The target was a thioesterase of the YiiD_Cterm family from Planctomycetes bacterium Pla133, possibly a single domain of the full protein.

Target sequence: MSLYPPYLLGGVRMVAVATDLRGCRVRVRHGLLNRNLNGTVFGGTLYSAADPIYAVLFWQIFAREGRAVRVWTRSASVRFRAPVTTSIEYDFHIDDDVVDRARSALDARGKFEQALHVAGVAPDGKVCVEIETVVHLAAR

The starting design was a 67-residue helical minibinder: DRRQRIAQTRLLASIIMFLQEQAREDGDEDARRASGELLPQLIDVLEDDDEEVRATAASELAAIASQ

The predicted pose of the binder on its target:
């Protein structure tokens, strides 16, 4: 089986998936989060765990509607907000209005692009890391 | 690019396996239905233009079938 490093290095697990594909929840363990703590690098492993999620959700939302789309992450940024001393969870969600706008843009112009945000949150509710990704969709 | 498509293919397979496990453990009919709708999408990746993407899909499908 081919391996995606963040999911197979023991640090990243899927913990919930909405059956309408509007969201999912991913847990990342603390030890993995400490790897890239230098003054110029922000959580490459945390980013890698999050990177494909929104793209795949959009891909499958529109596949369910019979629409073939190409998807990819155009860019992303990561911010550390607090020391991470426990596991964290990302809770990905795509609002219905975003899906509606994407559908309209795909119908009108054959493409759609959206900045989407997710936060890595500790069990006590503290936001430890924030990620913004720009996802691009193109009609096939 | 092919790296993103490989990551996307592996993630799609992981979602399918997660939903299949939920269907088995909890009797979750919605999860069973959702995984059944996603599986053809993974099968379609067998027609990707890139050899490595196709091989990833084949490997993931074999893992799902052995579950």
């Amino acid at each position: 089986m081919s391996l995606y490093p963040p999911y197979l290095l023991g640090g990243v697990r899927m913990v919930a998936v909405a059956t309408d594909l509007r969201g999912c929840r991913v847990r990342v363990r603390h030890g993995l989060l400490n790897r890239n703590l230098n003054g110029t690098v922000f959580g490459g492993t945390l980013y890698s765990a999050a990177d494909p999620i929104y793209a795949v959700l959009f891909w499958q939302i529109f596949a369910r509607e019979g629409r073939a789309v190409r998807v990819w992450t155009r860019s992303a940024s990561v911010r550390f907000r607090a020391p991470v001393t426990t596991s964290i969870e990302y809770d990905f969600h795509i609002d219905d209005d975003v899906v509606d706008r994407a559908r309209s843009a795909l119908d009108a112009r054959g493409k759609f692009e959206q900045a989407l945000h997710v936060a890595g949150v500790a069990p006590d509710g503290k936001v430890c890391v924030e990620i913004e990704t720009v996802v691009h969709l193109a009609a096939r | 690019d092919r790296r993103q498509r490989i990551a996307q293919t592996r993630l799609l397979a992981s979602i399918i396996m997660f939903l299949q496990e939920q269907a088995r453990e909890d009797g979750d009919e919605d999860a069973r239905r959702a995984s059944g709708e996603l599986l053809p999408q993974l099968i379609d990746v067998l027609e990707d233009d890139d050899e490595e993407v196709r091989a990833t899909a084949a490997s993931e499908l074999a893992a799902i079938a052995s579950q």

The site combined a helical face of the target, from Pro52 to Arg64, with a strand and loop from Met14 to Leu21 and another strand at Val71 to Thr73. The binder met this largely nonpolar surface with its first two helices. All structures and changes in binding described here came from a computational model, and none was measured.

Round 1 tested E21R/I43R, and predicted binding improved greatly. Neither binder position, in helix 1 and helix 2 respectively, held steady contact with the target before or after. The pair made the binder more positive, but the contacts did not explain the gain. Both mutations entered the running best.

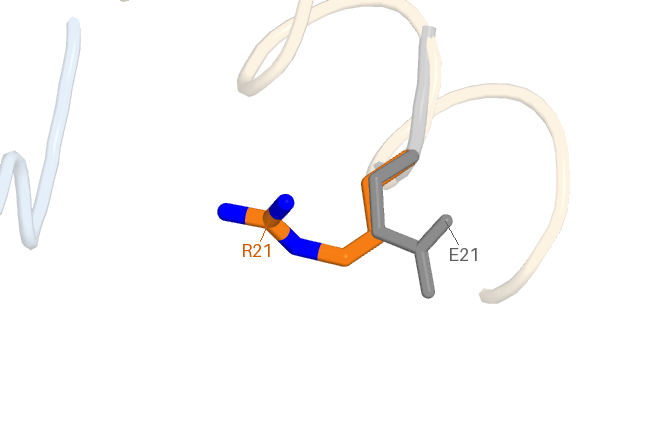
E21R, with no target residue near enough to draw; close-ups show the old side chain in gray, the new in orange and target residues in blue. Dashes in these pictures mark polar contacts in a single prediction; some don't hold up in repeat predictions, and the text doesn't count them.

With A31P in round 2, predicted engagement was roughly preserved. Ala31 in helix 2 had only grazed the target's Thr19, and proline lost that touch while the binder adopted a different pose. The running best stayed as it was.

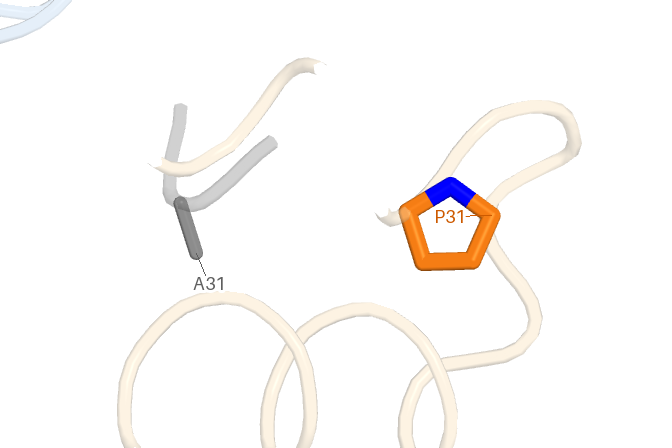
A31P, with the old binder laid onto the new pose and no target residue near enough to draw.

In round 3, L11I/L19I sharply reduced predicted binding. In helix 1, Leu11 had rested against the target's Pro52, Ile53 and Val56. The binder settled differently, with Ile11 facing target Met14, Val17, Leu21, Val56 and Gln60, and position 19 losing Val17. Isoleucine branches close to the backbone, so either substitution may have disturbed the fit.

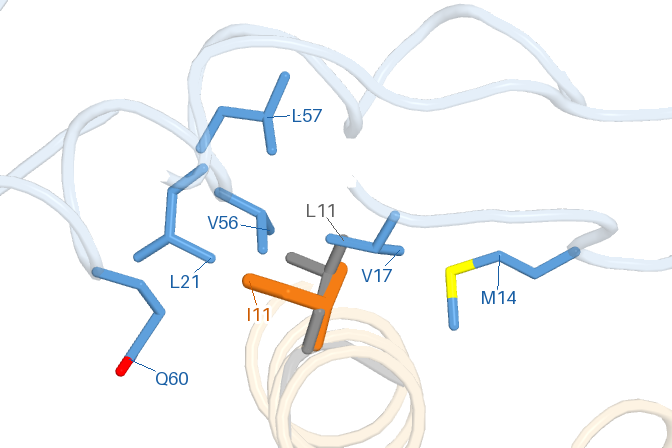
L11I near target Met14, Val17, Leu21, Val56 and Gln60, with the old binder laid onto the new pose.

The Q41E variant of round 4 was predicted to perform worse than the running best. Like the glutamine before it, this helix 2 glutamate lay against the target's Gln60 and Ala63. The contacts offered no explanation, though partly burying a charge could have been costly.

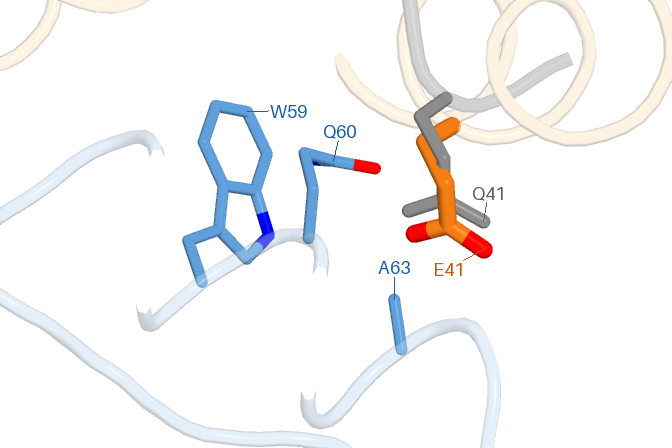
Q41E beside target Trp59, Gln60 and Ala63.

In round 5's R10K variant, the modelled hold on the target was essentially unchanged. Arg10 in helix 1 had no steady partner, and lysine kept the positive charge while just brushing the target's Tyr4. It was not carried forward.

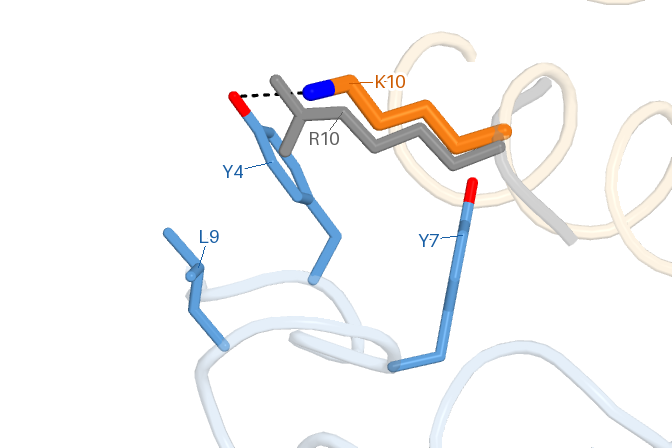
R10K near target Tyr4, Tyr7 and Leu9.

Round 6 brought Q8S/I15V/L19I, and predicted binding worsened greatly. In helix 1, Gln8 had touched the target's Val56 and hydrogen-bonded to the Val71 backbone, while Ile15 and Leu19 had covered Val17. The variant could not be placed reliably. Shorter side chains at 8 and 15 may have left gaps, but no single mutation could be blamed.

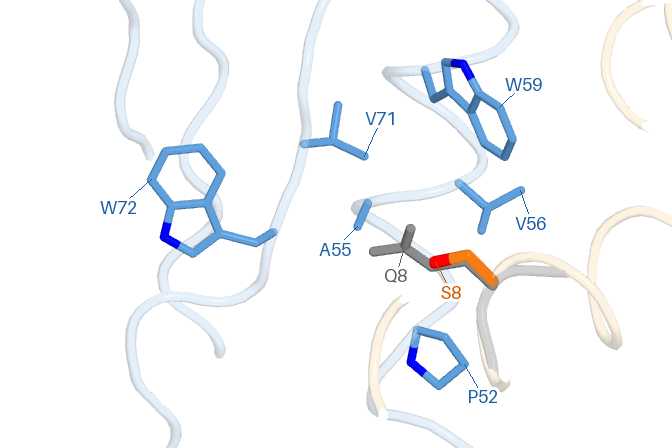
Q8S near target Val56, Trp59 and Val71, with the variant laid onto the earlier pose.

When the binder took on E37Q/V45I in round 7, predicted engagement was impaired. Both positions lay in helix 2. Glu37's salt bridge to the target's Arg64 became a hydrogen bond, while Ile45 pressed more fully on target Trp59 than valine had. Losing the charge pair plausibly outweighed the added packing.

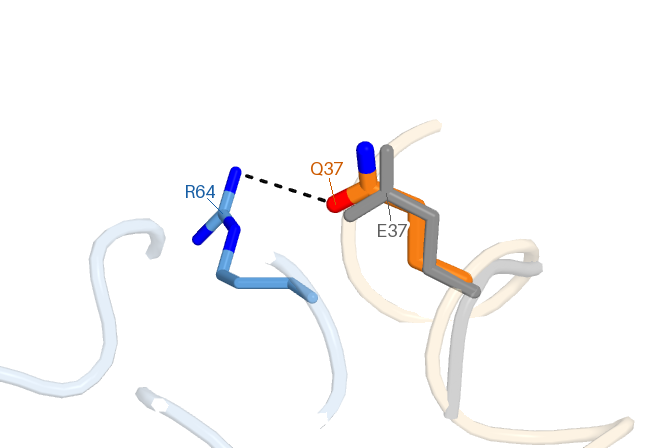
E37Q beside target Arg64.

In round 8, A7N/F18Y cut predicted binding steeply. In helix 1, Asn7 kept alanine's contact with the target's Pro52, and Tyr18 still lay along target Met14 to Val17, although the binder's Leu19 lost Val17. Both mutations put polar groups against a greasy surface, where shedding water may have gone uncompensated.

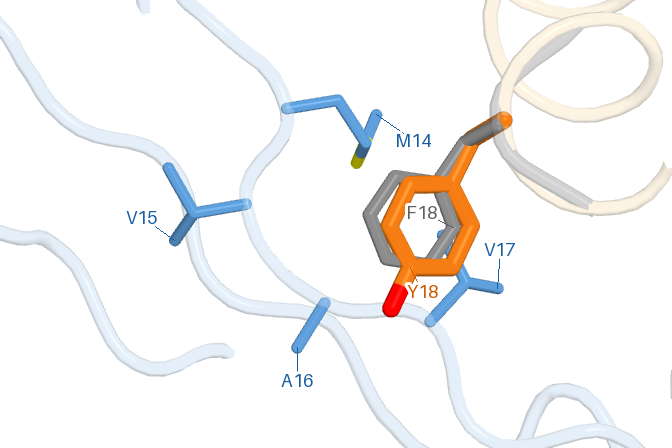
F18Y beside target Met14, Val15, Ala16 and Val17.

Round 9's L11N/Q41H variant was predicted to perform far worse than the running best. No dependable binding arrangement emerged. Asparagine seemed a poor match for the target's nonpolar Pro52, Ile53 and Val56, though replacing the glutamine beside target Gln60 and Ala63 could also have contributed.

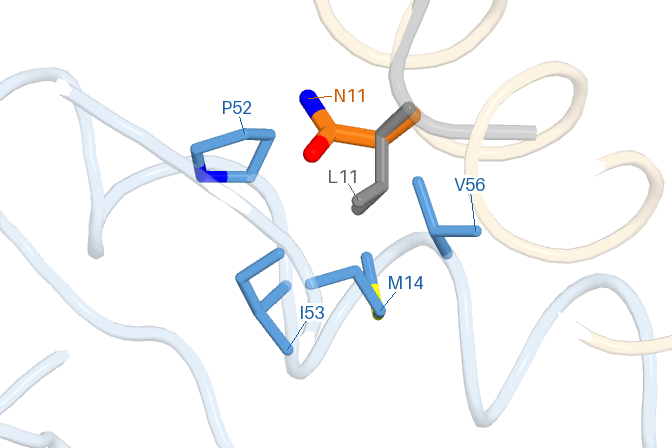
L11N with target Met14, Pro52, Ile53 and Val56.

With L11H/L12M/Q41N in round 10, the computed hold was much weaker. His11 retained leucine's partners, Met12 in helix 1 stayed against the target's Trp59 and Gln60, and the shorter Asn41 reached target Ala63 but lost Gln60. Keeping neighbours was evidently not enough, and a polar ring in the nonpolar patch was one possible cause.

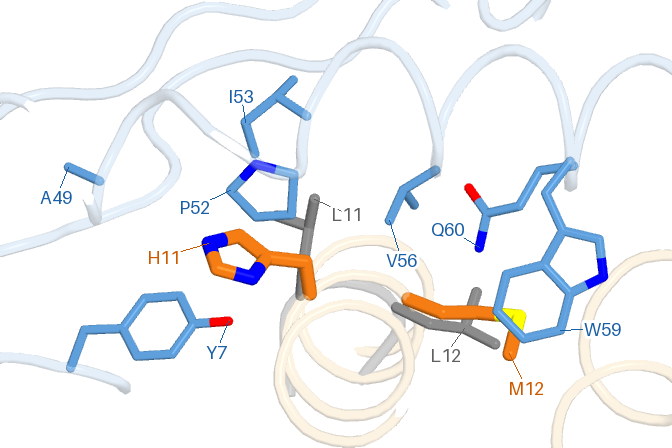
L11H/L12M among target Pro52, Ile53, Val56, Trp59 and Gln60.

Round 11 tried L11K, and predicted binding fell steeply. The model found no convincing placement for the binder. As a lone mutation, it tied the loss to position 11, probably because the target's Pro52, Ile53 and Val56 offered nothing to offset a buried charge.

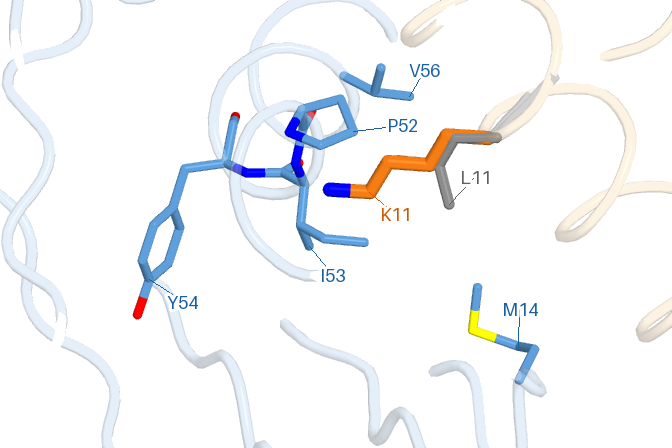
L11K near target Pro52, Ile53 and Val56, with the variant laid onto the earlier pose.

Once the binder carried L12D/F18M/D30Q in round 12, predicted engagement was severely impaired. Its position on the target became uncertain. The mutations had put a charge where Leu12 met target Trp59, removed the ring lying along target Met14 to Val17, and altered the helix 2 residue touching target Thr19. Their effects could not be separated.

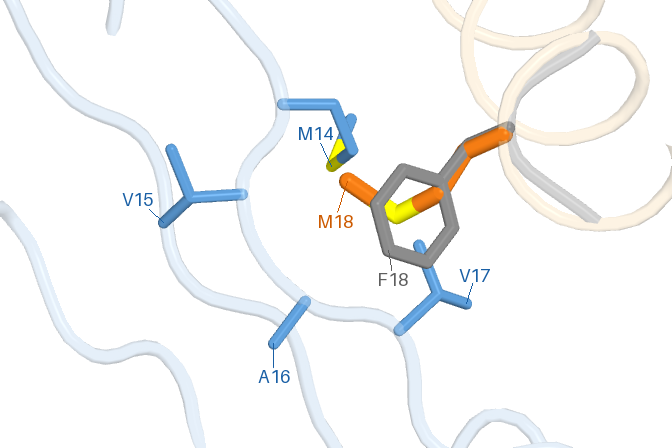
F18M near target Met14 to Val17, with the variant laid onto the earlier pose.

In round 13, L11V boosted predicted binding greatly. Valine kept the target's Pro52, Ile53 and Val56 and also touched Tyr7, while the binder's Ile15 gained target Met14. A smaller nonpolar side chain may have let helix 1 sit more snugly. The bulkier isoleucine had not shown this benefit, though it had come paired with L19I. L11V joined the running best.

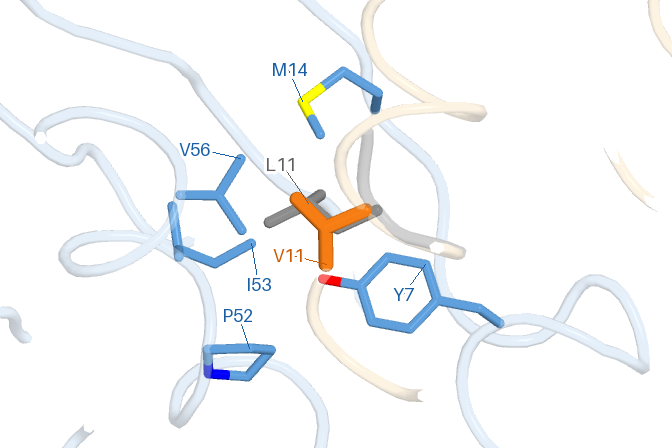
L11V among target Tyr7, Met14, Pro52, Ile53 and Val56.

The Q8M/I15L/A34V variant of round 14 was predicted to outperform the running best. Met8 gave up glutamine's backbone hydrogen bond but spread across the target's Ala55, Val56, Trp59 and Val71. Leu15 kept target Met14 and Val17, and Val34 in helix 2 added target Arg64 to its Thr19 contact.

Elsewhere, the binder's Leu38 also reached Arg64, its Arg33 came near that like charge, and its Gln4 lost target Trp72. Broader nonpolar packing probably outweighed the costs, although no mutation was isolated. All three were carried forward.

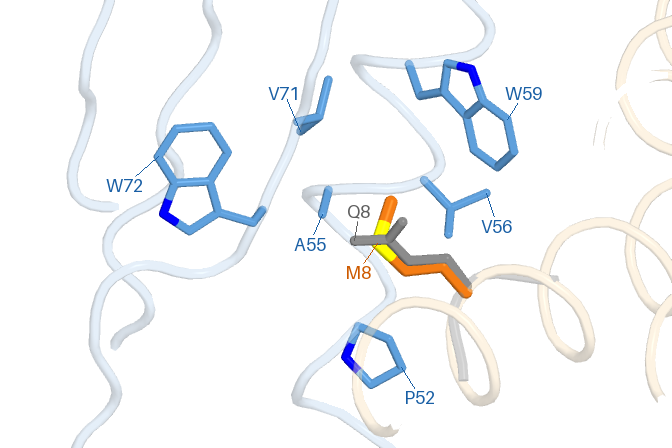
Q8M among target Ala55, Val56, Trp59 and Val71.

In round 15's F18L/L19N/A63P variant, the predicted hold was far weaker. No trustworthy complex emerged. The binder had lost its aromatic ring on target Met14 to Val17 and turned a nonpolar contact with Val17 polar. Its own Ala63 had no steady target contact, but proline there could have distorted helix 3.

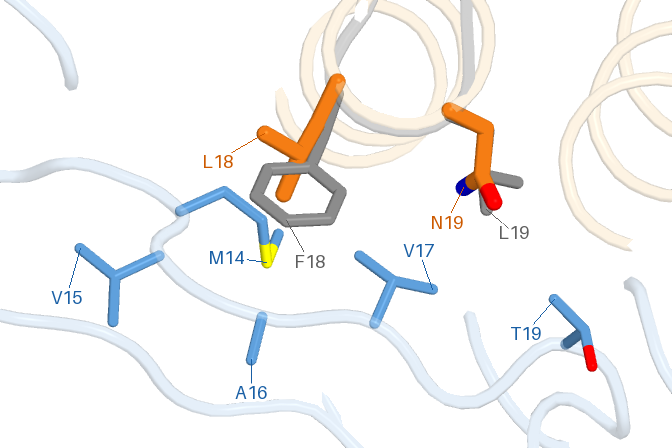
F18L/L19N near target Met14 to Val17 and Thr19, with the variant laid onto the earlier pose.

Round 16 tested L19F, and predicted binding held about level. The larger ring reached beyond the target's Val17 to Ala18, Thr19 and Leu21. However, the binder's Phe18 lost target Met14 and its Arg21 approached target Arg13, which may have cancelled the gain. The mutation was not kept.

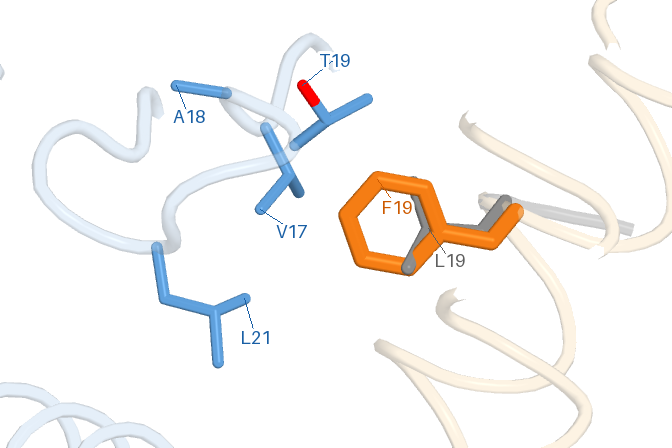
L19F beside target Val17, Ala18, Thr19 and Leu21.

The best design overall was that of round 14, carrying Q8M/L11V/I15L/E21R/A34V/I43R. It had a confidently modelled interface and was predicted to bind far better than the start.

Final sequence: DRRQRIAMTRVLASLIMFLQRQAREDGDEDARRVSGELLPQLRDVLEDDDEEVRATAASELAAIASQ

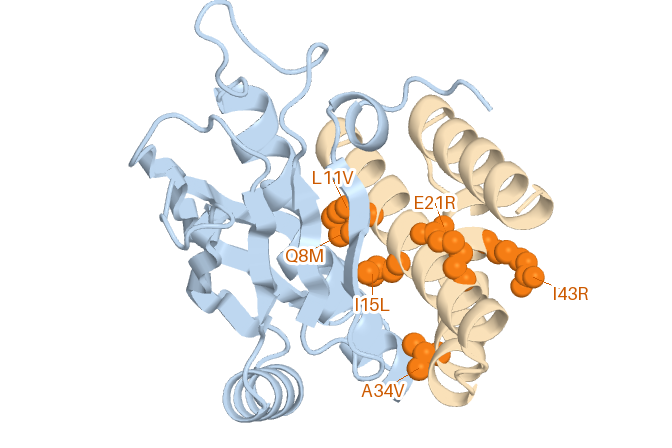
The final complex, with the target in pale blue, the binder in pale orange and side chains that differ from the start as orange spheres.

For this target, the predictions favored a nonpolar face on helix 1. The clearest preference was for a compact valine at binder position 11, against target Pro52, Ile53 and Val56. Around it sat Ala7 on target Pro52, Met8 reaching Trp59 and Val71, and Leu12 on Trp59 and Gln60. The binder's Leu15, Phe18 and Leu19 covered the target's Met14 to Val17 strand, with phenylalanine also tolerated at 19. Apart from positions 11 and 19, these choices rested on combined mutations.

On helix 2, the predictions favored neutral Gln41 over glutamate and, less certainly, an acidic Glu37 paired with target Arg64, with Val34 and Leu38 packing nearby. The Arg21/Arg43 pair helped without steady contact. The main things to avoid were lysine at binder position 11 and, judging from combined mutations, other polar or charged side chains at 7, 11, 12, 18 and 19, or isoleucine at 19.